Target, a pyridoxamine 5'-phosphate oxidase family protein: MLTDPRGLRELTADEALRRLGGVPVGRIVFTSNALPTIRPVNHRLVDGAVVLRCHGGAAVLGAVGQVVAYEADEIDLASRLAWSVIATGIAGEVSDPDELAQLERLVEPWLAHDMTHTIRIRPQLVTGFEVIAADQPTDARHPPPMGESMLAQPG

Starting design, an 80-residue minibinder: NKVESRAERLEQRRKDQEGAAKLLELKEKGLLTVRVKPDGTIVARMTDENGKPHVIRKKIIHGFNEDLLAVMAQLAKILQ

The site lies mostly on the target's strands, where hydrophobic Val29, Val67, Ile86, Leu125 and Phe129 mix with polar Glu10, Gln124 and Thr127. The binder meets it with two helices and a strand. All structures and binding outcomes here are computational predictions, and none comes from an assay. Each mutant is made from and compared with the working design, the best binder so far, and its substitutions carry forward only if it ranks higher.

## Mutant 1

Q: How does L24I, in the binder's first helix, compare with the start?

A: It ranks lower. Leu24 rests against target Val67 and Gln124, whereas the isoleucine mutant cannot be placed reliably. The two residues are equal in size, so branching next to the backbone may suit this helical position poorly.

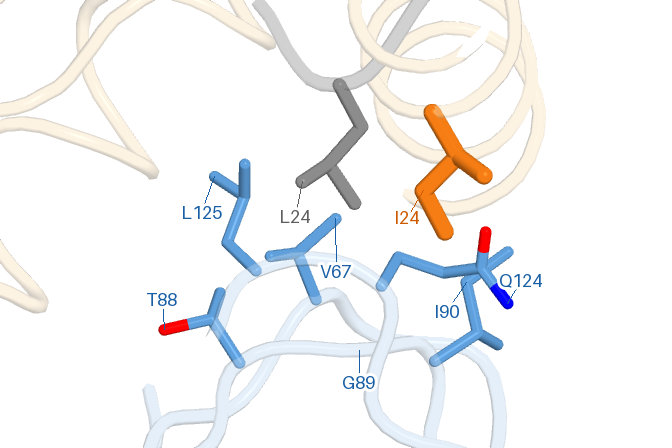
L24I near target Val67, Gln124 and Leu125, with the old side chain gray, the new one orange and target residues blue. Each close-up shows one of several predicted models, with close polar atoms joined by dashes; the description keeps to bonds found in a majority of the models.

## Mutant 2

Q: What does E28Y, further along that helix, do?

A: The mutant is expected to be a weaker binder. Glu28 hydrogen-bonds to target Gln124, and with tyrosine the binding geometry becomes uncertain. The bulky ring may be unable to reproduce that polar contact.

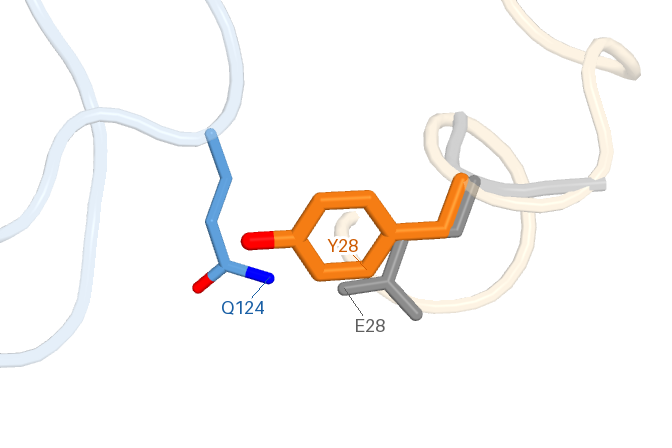
E28Y overlaid on the earlier design's pose, beside target Gln124.

## Mutant 3

Q: How does V34S, in the binder's strand, fare?

A: It is inferior by the score. Val34 only grazes target Glu10, Leu125 and Thr127, and the mutant has no dependable placement, so contacts explain little. Valine's preference for strands may help hold the binder in shape.

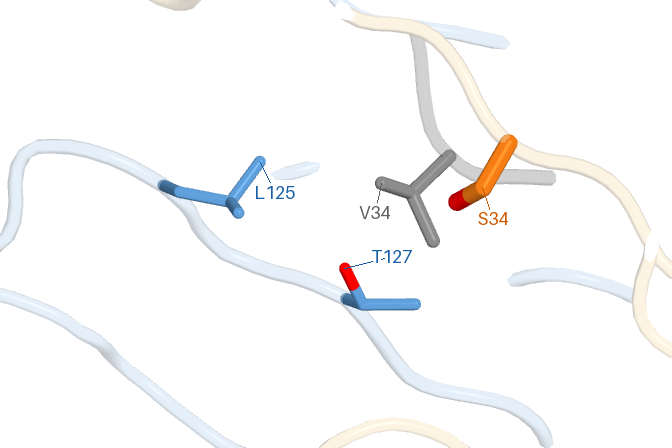
V34S overlaid on the earlier design's pose, beside target Leu125 and Thr127.

## Mutant 4

Q: What follows from L68F, in the second helix?

A: It ranks far higher and becomes the working design. Like leucine, Phe68 lies against target Ile86 and Thr127, but its broad ring probably covers them more fully. Elsewhere, binder Val36 gains contact with target Phe129, while binder Asn65 loses its packing against target Ile86.

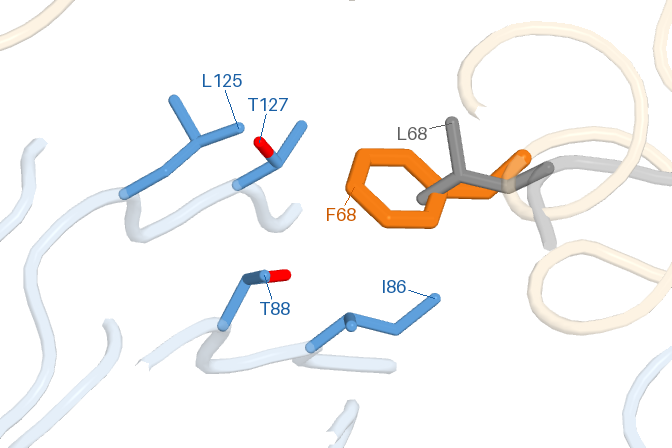
L68F with target Ile86, Thr88, Leu125 and Thr127.

## Mutant 5

Q: What happens when V36R in the strand is paired with G63S in a loop?

A: The pair is far inferior by the score, with no trustworthy model of the complex. Val36 makes a backbone hydrogen bond to target Glu10 and touches target Phe129, while Gly63 has no lasting contact. Arginine may suit that nonpolar ring poorly, or the loop may need glycine's flexibility; the effects cannot be separated.

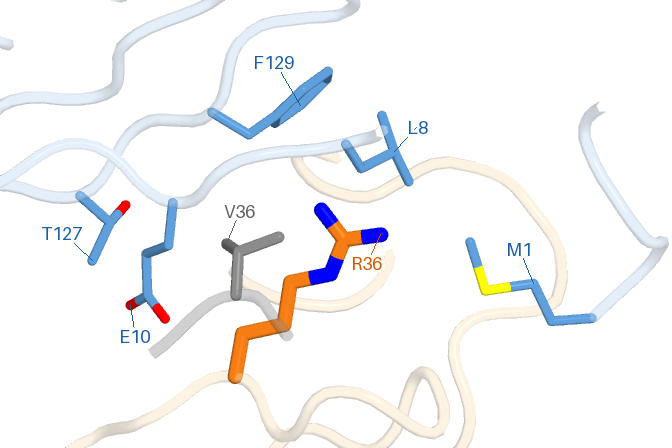
V36R with target Leu8, Glu10, Thr127 and Phe129.

## Mutant 6

Q: What is the effect of L10A, in the first helix?

A: The ranking is about the same, so the working design stays. Leu10 touches target Ala34, in a loop, and alanine gives up that contact, which apparently contributes little.

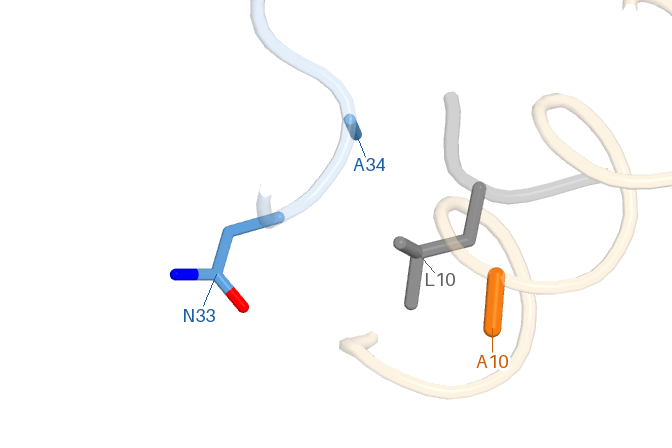
L10A with target Asn33 and Ala34.

## Mutant 7

Q: How do A21K and L24M, both in the first helix, fare together?

A: The mutant is expected to be a stronger binder, and both substitutions carry forward. Where Ala21 only brushes target Val67, Lys21 lies against it and hydrogen-bonds to the backbone of target Gly65. Met24 keeps leucine's contacts with target Val67 and Gln124 and trades target Gly89 for Thr88. Binder Lys27 also gains a hydrogen bond to the backbone of target Gln124. Longer, flexible side chains may fit here better, though neither earns the credit alone.

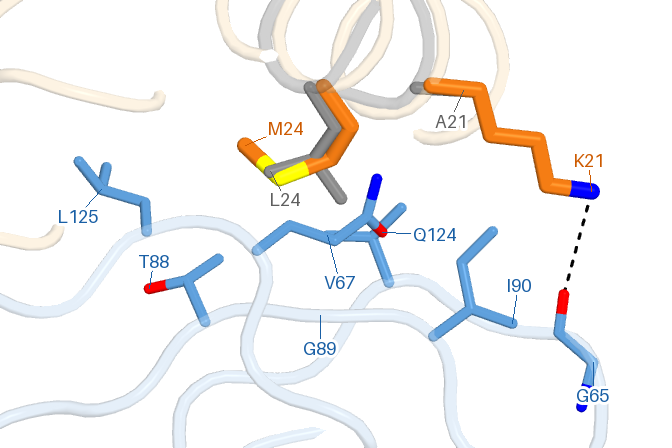
A21K and L24M with target Gly65, Val67, Thr88 and Gln124.

## Mutant 8

Q: Where does a mutant with I60Q in a loop and F64V in the second helix rank?

A: Far lower, and its position on the target is unresolved. Ile60 merely skims target Phe129, but Phe64 spreads across target Ser84, Val85, Ile86, Thr127 and Phe129. Losing the ring is the likelier cause, although the pairing leaves that unproven.

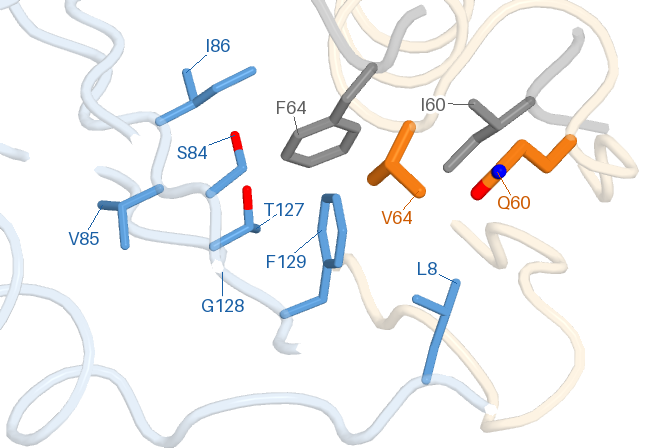
I60Q and F64V with target Ser84, Ile86, Thr127 and Phe129.

## Mutant 9

Q: What does L10Y, in the first helix, do?

A: It is roughly level by the score and is not kept. Leu10 has no persistent contact in the current working design, while tyrosine reaches target Asn33. Touching this target loop again seems to matter little.

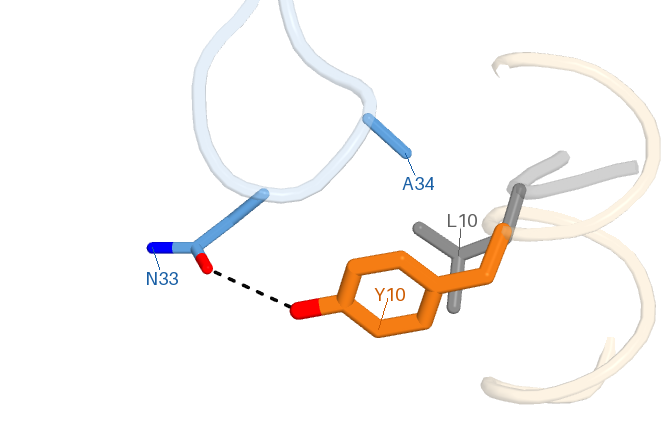
L10Y with target Asn33 and Ala34.

## Mutant 10

Q: What happens when M24L and F68L put leucine back in each helix?

A: The mutant is expected to be a much weaker binder. Leu24 touches target Gly89 in place of Thr88, and Leu68 keeps target Ile86 and Thr127 but lacks the ring's current contact with target Leu125. Binder Asn65 regains target Ile86, but Lys27 loses its hydrogen bond to target Gln124, Val36 leaves target Phe129, and Phe64 leaves target Val85. Given mutant 4, F68L probably explains much of the drop.

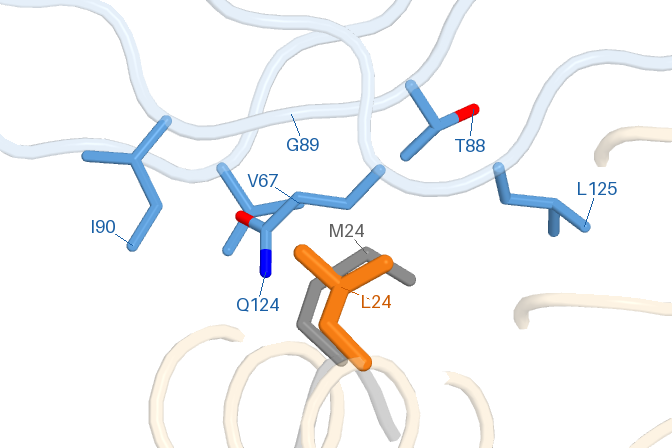
M24L with target Val67, Thr88, Gly89 and Gln124.

## Mutant 11

Q: How does A20W, in the first helix, compare?

A: It ranks far lower. Ala20 sits against target Val67, and with tryptophan no convincing complex emerges. The helix probably runs too close to the target here to admit so large a ring.

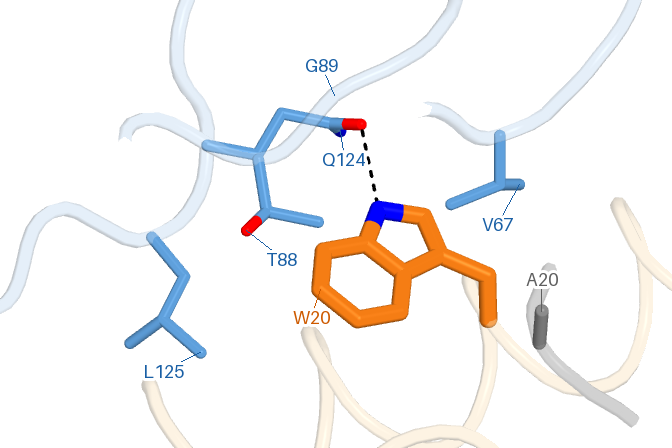
A20W with target Val67, Thr88 and Leu125.

## Mutant 12

Q: What comes of combining L10F in the first helix with F64Y in the second?

A: The result is far inferior by the score. Phe10 just grazes target Asn33, where leucine has no stable contact. Tyr64 hydrogen-bonds to target Thr127 and the backbone of target Gly128 but loses target Val85, while binder Val34 gains packing against target Thr127. Since position 10 tolerates other changes, F64Y is the likely cause: its new bonds may not repay the cost of stripping water from the hydroxyl.

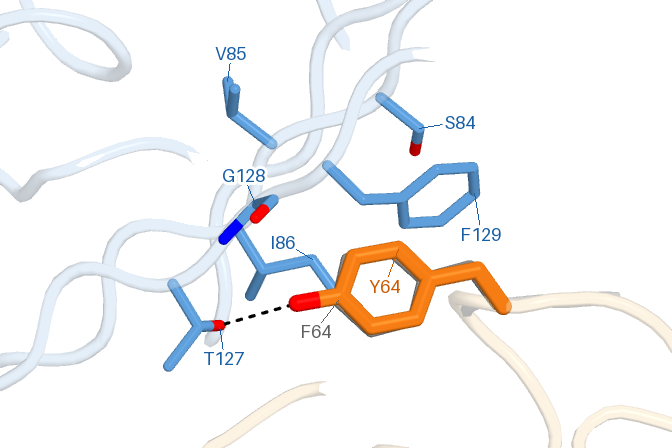
F64Y with target Val85, Ile86, Thr127, Gly128 and Phe129.

## Mutant 13

Q: How does F68N, in the second helix, fare?

A: A much weaker binder is expected. Phe68 covers target Ile86, Leu125 and Thr127, whereas the asparagine mutant cannot be positioned with confidence. A small polar amide is presumably a poor match for this largely hydrophobic patch.

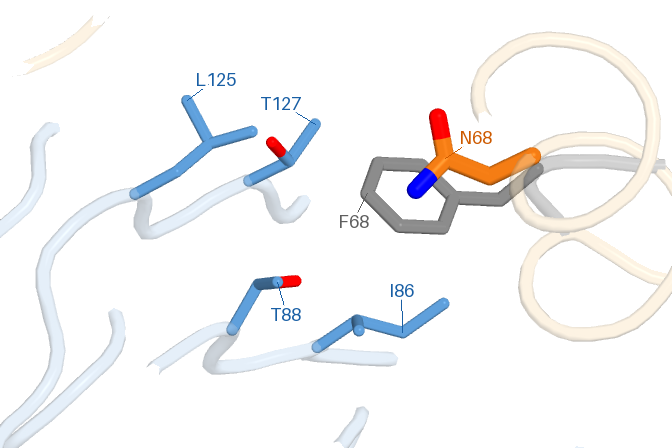
F68N overlaid on the earlier design's pose, beside target Ile86, Leu125 and Thr127.

## Mutant 14

Q: What is the outcome of V36M, in the strand?

A: It ranks far lower. Met36 keeps valine's backbone hydrogen bond to target Glu10 and contact with target Phe129, and adds target Leu8. However, the binder shifts, and its Phe64 loses target Val85. The longer side chain may push the rest of the interface out of place.

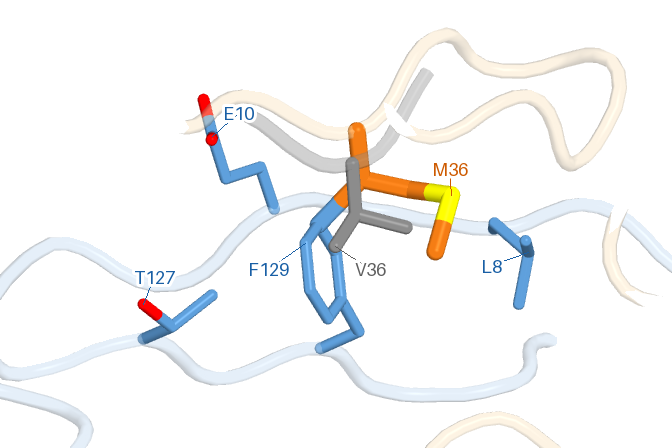
V36M with target Leu8, Glu10, Thr127 and Phe129.

## Mutant 15

Q: What does K21L, in the first helix, do?

A: It is inferior by the score. Leucine still meets target Val67 and adds target Ile90, but cannot make lysine's hydrogen bond to the backbone of target Gly65. That bond appears to be worth more than the extra nonpolar contact.

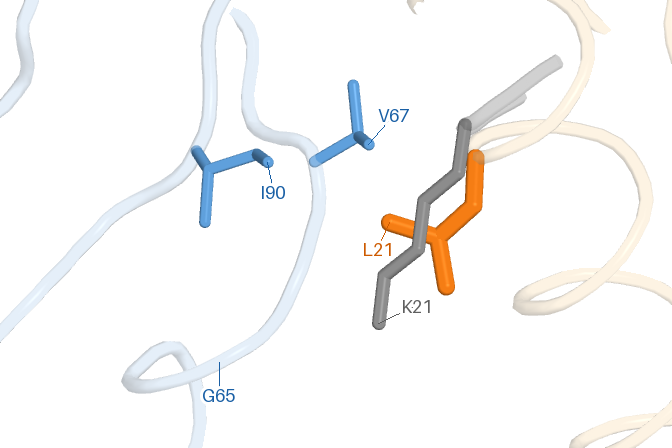
K21L with target Gly65, Val67 and Ile90.

## Mutant 16

Q: How does F64M, in the second helix, compare?

A: It is expected to be a far weaker binder. Methionine retains target Phe129 but gives up target Ser84, Val85, Ile86 and Thr127. Hydrophobicity alone seems insufficient without the ring's broad, rigid shape.

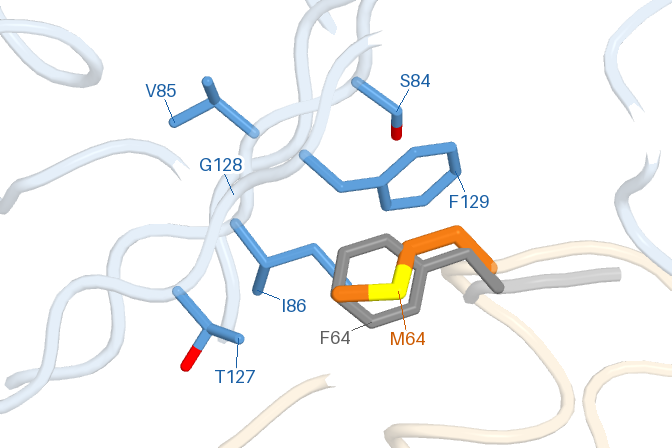
F64M with target Ser84, Val85, Ile86, Thr127 and Phe129.

## Mutant 17

Q: What is the effect of N65L, in the second helix?

A: It is superior by the score and is kept. Asn65 scarcely reaches target Glu71 and Ile86, whereas leucine settles against both and against target Val29, plausibly extending the helix's hydrophobic face. Binder Met24 also gains target Leu125, and binder Val34 forms a backbone hydrogen bond to target Thr127.

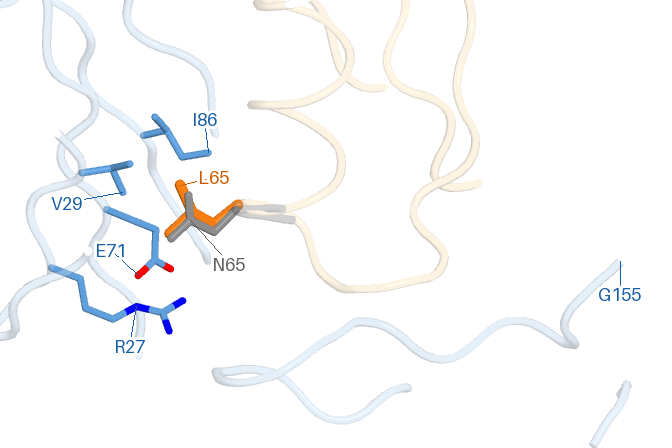
N65L with target Val29, Glu71 and Ile86.

## The final design

The best design overall carries A21K, L24M, N65L and L68F, and ranks far higher than the start, with a confidently predicted interface.

Its sequence: NKVESRAERLEQRRKDQEGAKKLMELKEKGLLTVRVKPDGTIVARMTDENGKPHVIRKKIIHGFLEDFLAVMAQLAKILQ

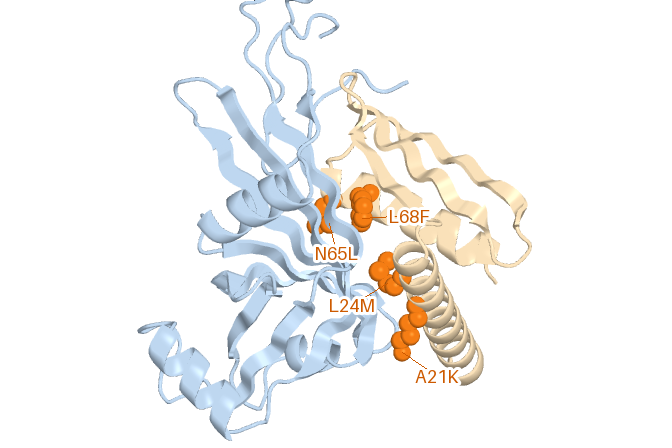
The final complex, with the target pale blue, the binder pale orange and side chains that differ from the start as orange spheres.

## What this target wants

The predictions favor a hydrophobic second helix centered on target Ile86, with phenylalanine at binder positions 64 and 68 and leucine at 65. On the first helix, they favor small Ala20 against target Val67, together with Lys21, which reaches the target backbone, and flexible Met24. Glutamate is preferred to tyrosine at 28, while position 10 tolerates every replacement tried. In the binder's strand, they favor valines at 34 and 36, with backbone hydrogen bonds to target Thr127 and Glu10, flanking the salt bridge from binder Arg35 to target Glu10.

They disfavor bulk at binder position 20, leucine at 21, isoleucine at 24, serine at 34, long side chains at 36, and smaller or more polar replacements for either phenylalanine. Extra contacts are not enough when they come at the expense of the existing fit.